# Mutating a nanobody against glucose-6-phosphate isomerase

The target is glucose-6-phosphate isomerase from Actinomycetes, or possibly one domain of it.

Target sequence: MQPVPVVRHLDEVAEITWSDHRGRISFRTGIGDGTVPSADLCSGVARLEPGGWLALHRHAAPEVYQVLSGTGVVTLDGQQHEVGAGSAVYIPGNREHGIRNSGDGPLEFVYVYQTDSITDVDYVWSPAG

Starting nanobody, numbered sequentially along the chain: QVQLQESGGGLVQAGGSLRLSCAASGITFSGNDVAWYRQTPGKQRERIAIILSDGDIDYVDSVKGRFTISRDDAKNTMYLQMNSLIPEDTAVYYCNLEKWSGIGPEDFWGRGTQVTVSS

Predicted complex (target, then binder):
Amino acid sequence: MQPVPVVRHLDEVAEITWSDHRGRISFRTGIGDGTVPSADLCSGVARLEPGGWLALHRHAAPEVYQVLSGTGVVTLDGQQHEVGAGSAVYIPGNREHGIRNSGDGPLEFVYVYQTDSITDVDYVWSPAG
Amino acid sequence: QVQLQESGGGLVQAGGSLRLSCAASGITFSGNDVAWYRQTPGKQRERIAIILSDGDIDYVDSVKGRFTISRDDAKNTMYLQMNSLIPEDTAVYYCNLEKWSGIGPEDFWGRGTQVTVSS
């Protein structure tokens, strides 16, 4: 199926929530969620409630986070960086990363993957550390 | 593409030992949650041992102290060492790997291997 130009509103997109030892996070993937043909890029918005996080992991697709609101700590190759509204985070392919909400309000950020669909992003989780 | 293949099952007398193996192709055990389950007729499949992706290991109470799950990443093989076997351990044992994509987990299963413990 050939990709076509599309506009989607996030409240039309299913929310996915993960809640286990690997994190407490929710997100909606507006472009590249596997239900509408797309290629090359996918993107969505993630939300971490206070105390929320996503454990250390890596994947082949490069990724960008653009923080919209809240405060957090991003770990990149074992180094921690504080982030807040306006922060941009670049994650080259297969580089270890994780993020946690360090504030009292929700941490929201856009994520963009350089891949056709989030269904193509295979996660490799890191040992506890 | 992903395949899990169990081996090492069989008939054993109570008090005996068995070592189950599970070889994986198309994916690695490292970086994923990997587990052993068992199922007796008429009951739901029960997870009995797990190695979490962060390296933590957990067992159900009924096997704790008798069974040991392990993983050899170089051979891409998971094991279950079963000691002090009792007739209640009789079941089909399944290897499980939980693969994660951007939409969440997907479970992969072996076909199972029968373990029969005679009294």

Every structure and every effect on binding described here comes from computation, not from experiment.

## Asparagine 32 to lysine

When asparagine 32 in the nanobody's CDR1 is mutated to lysine, binding is predicted to strengthen. Asn32 only grazes the target's Tyr123, whereas the longer, positively charged lysine forms a salt bridge with the target's Asp122. Binder Lys99 gives up its own bridge to that aspartate, and Gly102 loses a backbone hydrogen bond to target Val121. Meanwhile, binder Trp100 and Ser101 gain packing against the target's Tyr123 and Thr119, respectively. The benefit may come from this whole rearrangement, since the salt bridge has only changed hands. This variant becomes the parent, the design on which further mutations are made.

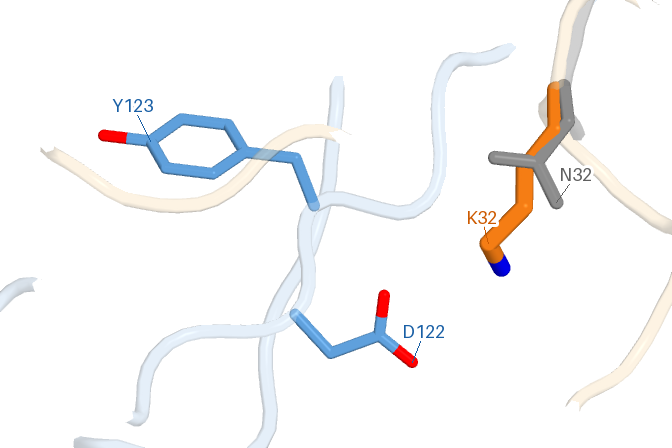
Asparagine 32 to lysine beside target Asp122 and Tyr123, with the old side chain gray, the new one orange and target residues blue. Each close-up shows one of several predicted models, with close polar atoms joined by dashes; the discussion ignores those that don't recur across predictions.

## Glycine 104 to leucine

Glycine 104 to leucine, in CDR3, gives a much worse predicted binder. Gly104 lies at the fringe of the target's Trp18, and with leucine there the complex cannot be modelled reliably. The loop may need glycine's backbone freedom, or may lack room for a branched side chain. The parent keeps Gly104.

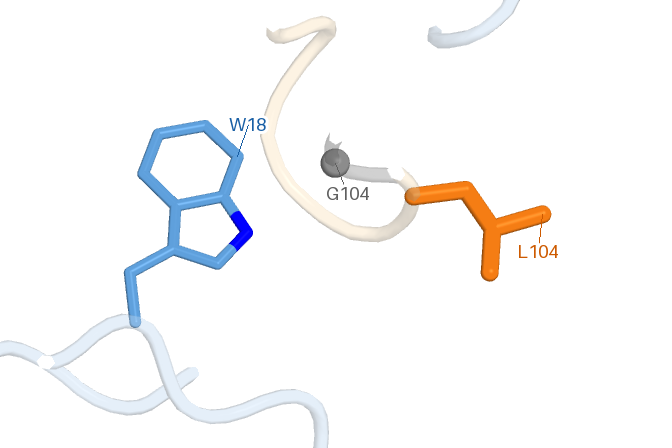
Glycine 104 to leucine near target Trp18, with the variant laid onto the parent's pose.

## Aspartate 33 to glycine

The affinity of the aspartate 33 to glycine variant is estimated to be far below the parent's. The binder's Asp33, in CDR1, forms a salt bridge with the target's Arg22. Glycine removes the carboxylate, and no dependable binding arrangement emerges, which suggests that this charge pair helps position the nanobody. The aspartate stays.

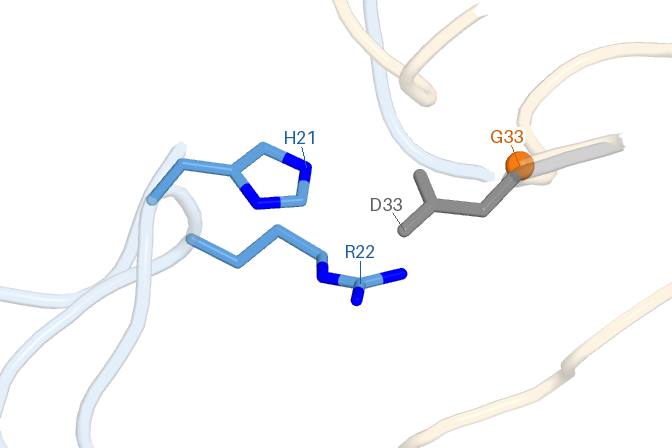
Aspartate 33 to glycine near target His21 and Arg22, with the variant laid onto the parent's pose.

## Leucine 52 to phenylalanine

Of the parent and the leucine 52 to phenylalanine variant, the parent is predicted to bind far better. Neither side chain at this CDR2 position holds a consistent contact with the target, so direct contacts do not explain the drop. Elsewhere, binder Asp54 trades its backbone hydrogen bond with target Ala128 for packing on Pro127, while binder Lys99 and Trp100 stop packing on the target's Asp122 and Tyr123, respectively. The larger ring may disturb how the loops sit together. Leu52 is retained.

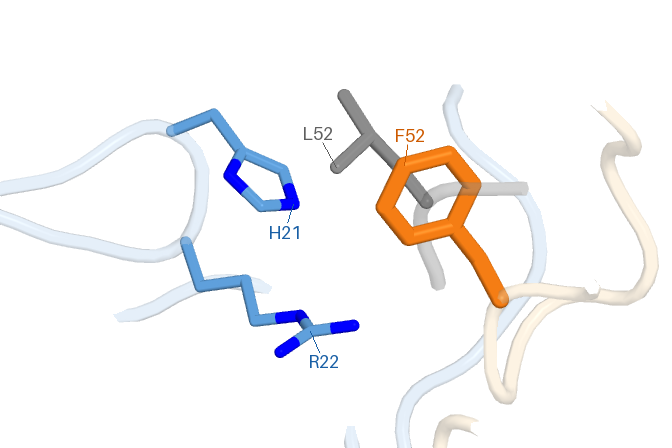
Leucine 52 to phenylalanine, shown with target His21 and Arg22.

## Aspartate 54 to tryptophan

Set against the parent, the aspartate 54 to tryptophan variant is expected to be a weaker binder. In CDR2, Asp54 makes a backbone hydrogen bond with the target's Ala128. Tryptophan instead lies along the target's Trp125, Ser126 and Pro127. However, target Trp125 loses its backbone hydrogen bond with binder Gly31 and its packing with binder Ser53, and Lys99 comes away from target Asp122. The indole seems to win new surface by displacing more useful contacts, and the mutation is dropped.

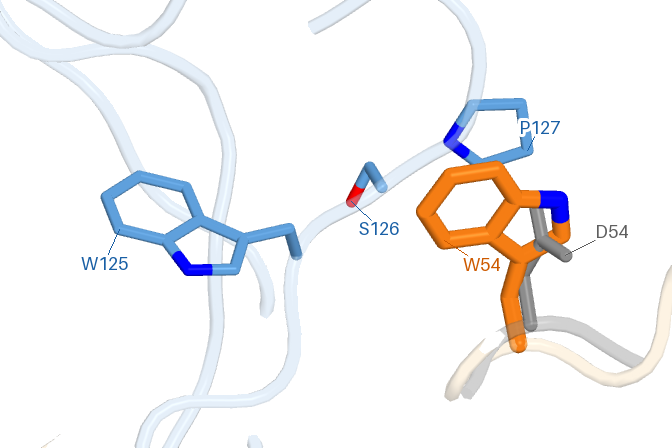
Aspartate 54 to tryptophan beside target Trp125, Ser126 and Pro127, with the parent laid onto the variant's pose.

## Aspartate 33 to phenylalanine

When the binder's aspartate 33 becomes phenylalanine, binding is predicted to weaken sharply. The salt bridge with target Arg22 is no longer possible, and the variant finds no convincing placement on the target. An aromatic ring can in principle stack against arginine, but here it appears no better a substitute for the charge than glycine. The parent is unchanged.

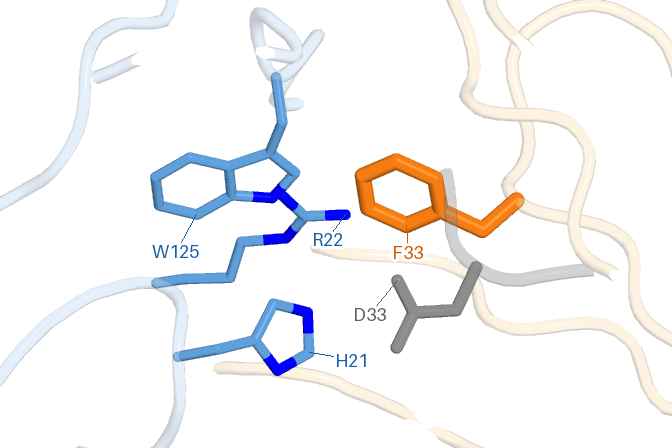
Aspartate 33 to phenylalanine, shown with target His21, Arg22 and Trp125.

## Tryptophan 100 to glutamine

Tryptophan 100 to glutamine makes for a far poorer binder in the prediction. This CDR3 tryptophan packs against the target's Trp18, Arg22, Tyr123 and Trp125, and its backbone hydrogen-bonds to that of Tyr123. With glutamine, the modelled complex becomes too uncertain to interpret. Glutamine could still offer the backbone bond, so the likely loss is the broad indole surface, which suits these aromatic and arginine neighbors. Trp100 remains.

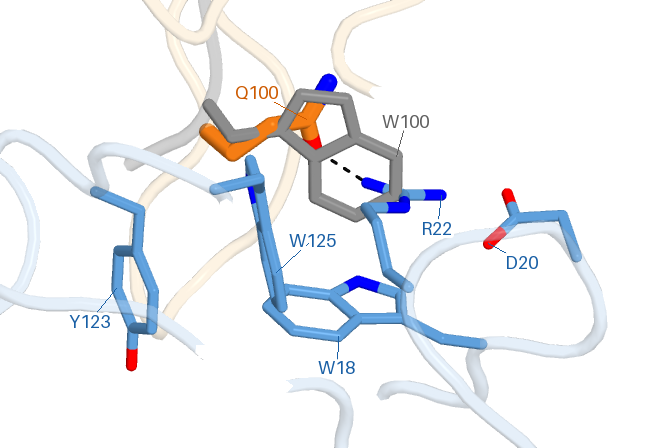
Tryptophan 100 to glutamine among target Trp18, Asp20, Arg22, Tyr123 and Trp125.

## Glycine 31 to methionine

The glycine 31 to methionine variant has an estimated affinity far lower than the parent's. Gly31, in CDR1, pairs backbone to backbone with the target's Trp125, and methionine replaces that hydrogen bond with packing on target Val124. Binder Ser53 loses its packing on Trp125, and Asp54 its backbone bond to target Ala128. Binder Lys99 shifts from the target's Asp122 to a hydrogen bond with the Thr119 backbone. A long side chain here probably prevents the close approach that backbone pairing needs, and the parent keeps its glycine.

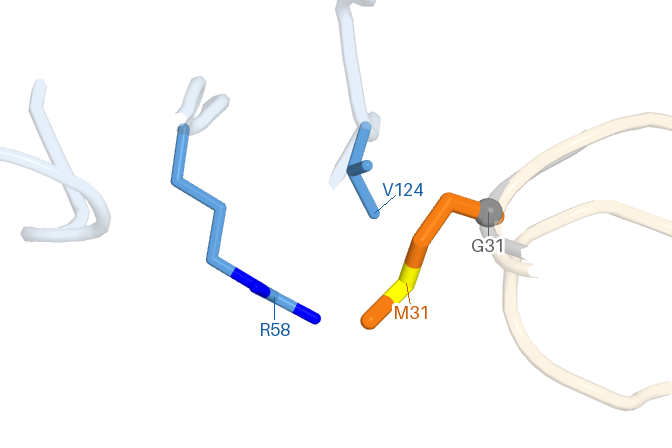
Glycine 31 to methionine near target Arg58 and Val124, with the parent laid onto the variant's pose.

## Leucine 52 to isoleucine

Between the parent and the leucine 52 to isoleucine variant, neither is predicted to be the clearly better binder. Leu52 has no persistent target contact in this parent, and isoleucine only brushes the target's His21. Together with the phenylalanine result, this suggests that the position accepts an aliphatic side chain of leucine's size more readily than a ring. The mutation is not carried forward.

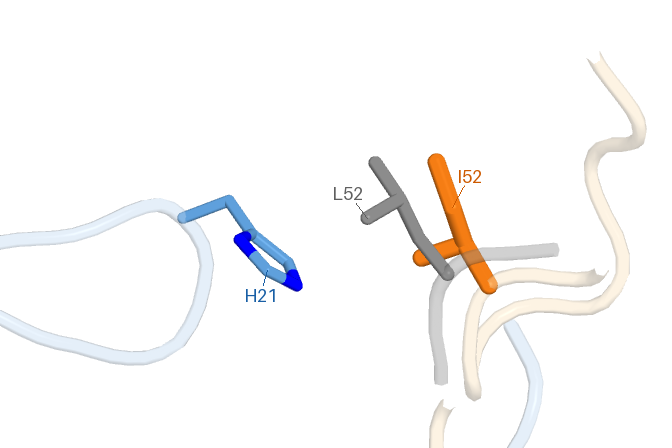
Leucine 52 to isoleucine beside target His21.

## Aspartate 33 to tyrosine

Compared with the parent, the aspartate 33 to tyrosine variant is computed to be a much weaker binder. Again the bridge to target Arg22 is removed and no trustworthy complex results. Tyrosine's hydroxyl can hydrogen-bond, but it is uncharged and sits on a bulky ring. Since tiny and large replacements fare alike, loss of the negative charge is the simplest explanation. The binder retains Asp33.

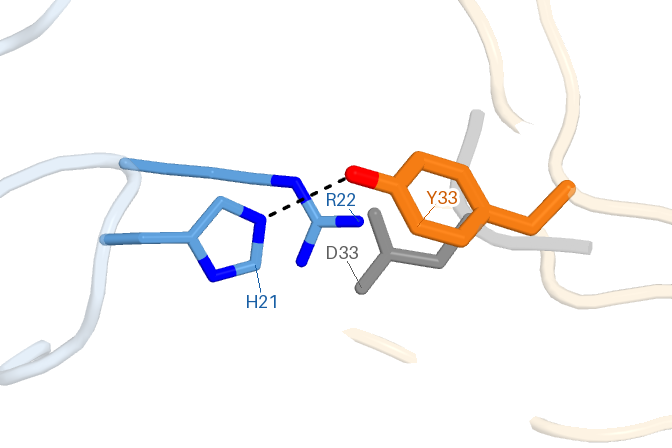
Aspartate 33 to tyrosine, shown with target His21 and Arg22.

## Serine 30 to glutamate

With serine 30 mutated to glutamate, the nanobody's hold on the target is expected to tighten. Ser30, in CDR1, makes only glancing contact with the target's Val124. Glutamate packs against that valine and reaches the target's Arg58 to form a salt bridge. Its length and charge plausibly both help, and the rest of the interface keeps its contacts. This variant, carrying Glu30 and Lys32, becomes the parent.

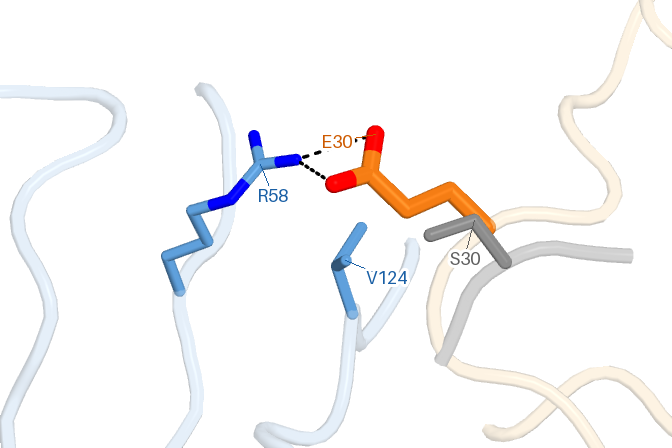
Serine 30 to glutamate beside target Arg58 and Val124.

## Aspartate 54 to asparagine

Aspartate 54 to asparagine brings essentially no change in predicted binding. In the current parent, Asp54 packs on the target's Ala128, while asparagine rests against the target's His21. Binder Leu52 also gains packing on that histidine, and Ser53 a hydrogen bond to it, without a net benefit. Given the tryptophan result, size seems to matter more than charge at position 54. The parent keeps aspartate.

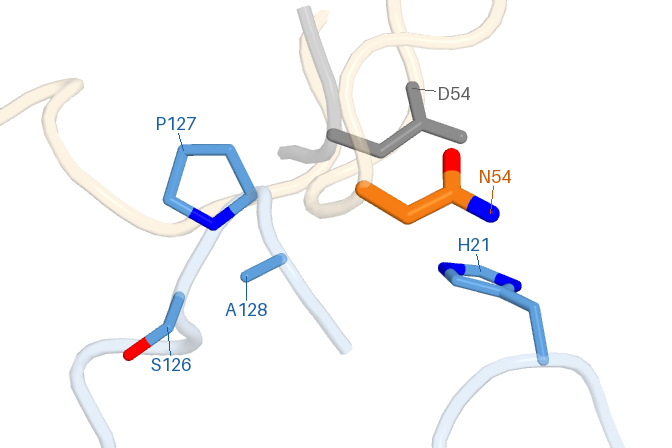
Aspartate 54 to asparagine, shown with target His21, Ser126, Pro127 and Ala128.

## Isoleucine 103 to threonine

The estimated affinity of the isoleucine 103 to threonine variant is close to the parent's. Ile103, in CDR3, packs on the target's Ile16, Ile118 and Thr119. Threonine keeps the contacts with the isoleucines but not with Thr119. Both side chains branch at the beta carbon, which may preserve enough of the fit despite threonine's polarity. Ile103 stays.

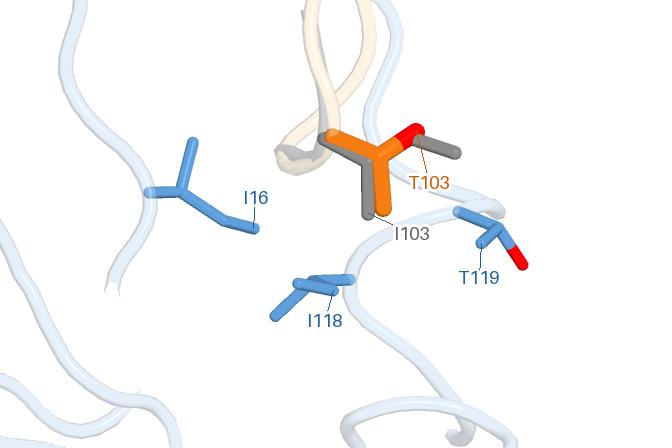
Isoleucine 103 to threonine against target Ile16, Ile118 and Thr119.

## Glycine 102 to proline

Of the parent and the glycine 102 to proline variant, the better predicted binder is the variant. Gly102, in CDR3, makes a backbone hydrogen bond with the target's Ile118. Proline lacks an amide hydrogen and loses this bond, but its ring nestles among the target's Phe27, Tyr111, Tyr113, Ile118 and Tyr123. Target His21 gains hydrogen bonds from binder Asp33 and Ser53 and packing from Leu52. Binder Ser101 and Ile103 lose their packing on the target's Thr119 and Ile16, respectively.

Similar His21 contacts bring no gain in the Asn54 variant, so filling this largely aromatic pocket is the likelier cause, perhaps helped by a stiffer loop. Pro102 joins the parent.

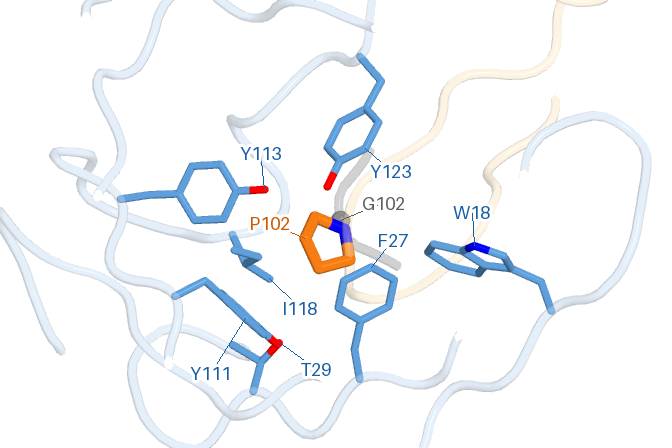
Glycine 102 to proline among target Trp18, Phe27, Thr29, Tyr111, Tyr113, Ile118 and Tyr123.

## Proline 105 to threonine

Relative to the parent, the proline 105 to threonine variant is modelled as a stronger binder. Pro105, in CDR3, has no lasting contact with the target, whereas threonine packs on the target's Trp18. The binder's Pro102 backbone now hydrogen-bonds to Trp18 too, and Ser101 moves its packing from target Val121 to Thr119. Binder Lys99 loses its packing on target Asp122, and Trp100 its backbone bond to target Tyr123. Releasing proline's constraint may let the loop settle against Trp18. The mutation is kept.

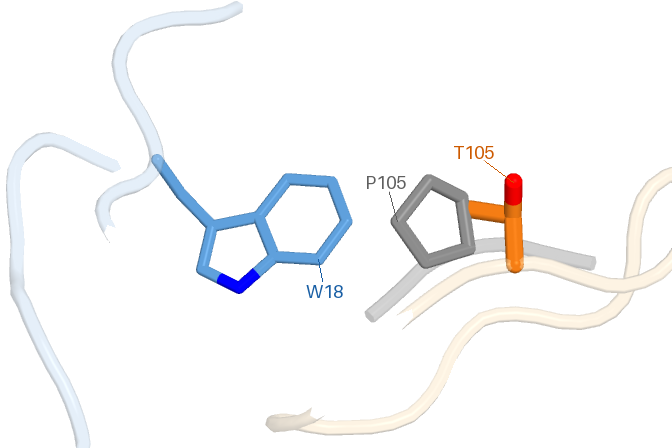
Proline 105 to threonine beside target Trp18.

## The resulting design and what the target favors

The best design combines serine 30 to glutamate, asparagine 32 to lysine, glycine 102 to proline and proline 105 to threonine. It is predicted to bind far better than the starting nanobody, and its interface is modelled with confidence.

Final sequence: QVQLQESGGGLVQAGGSLRLSCAASGITFEGKDVAWYRQTPGKQRERIAIILSDGDIDYVDSVKGRFTISRDDAKNTMYLQMNSLIPEDTAVYYCNLEKWSPIGTEDFWGRGTQVTVSS

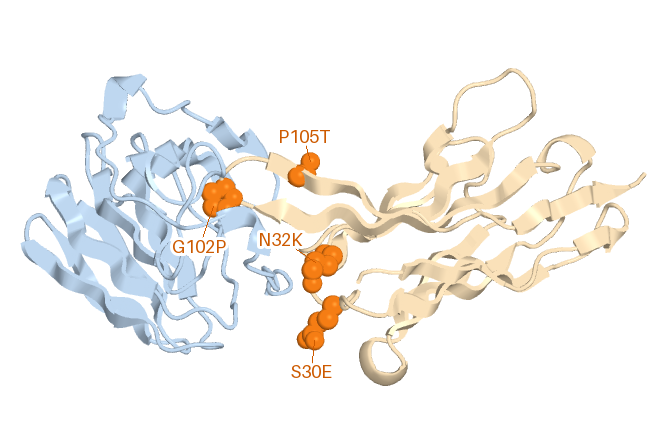
The whole final complex, with the target pale blue, the binder pale orange and side chains that differ from the start as orange spheres.

The predictions favor a CDR1 that matches the target's charges: Glu30 for target Arg58, Lys32 for target Asp122, and Asp33 for target Arg22, which also pairs with Glu98 in CDR3. Between them, glycine at 31 suits backbone pairing with target Trp125. In CDR2, modest side chains at 52 to 54 fit around the target's His21, Trp125 and Ala128.

In CDR3, the predictions favor shape-matched packing on a largely aromatic surface. Binder Trp100 covers the target's Trp18, Arg22, Phe27, Tyr123 and Trp125, while Pro102 sits against target Phe27, Ile118 and Tyr123. Position 103 accepts isoleucine or threonine beside target Ile118, and threonine at 105 adds contact with target Trp18.

They disfavor removing the charge at binder position 33, giving up the indole at 100, putting large side chains in place of the glycines at 31 and 104, and placing bulky rings at 52 or 54. Added bulk appears to pay where the target has room for it, as at 102, and to cost where it disrupts the backbone pairing with target Trp125.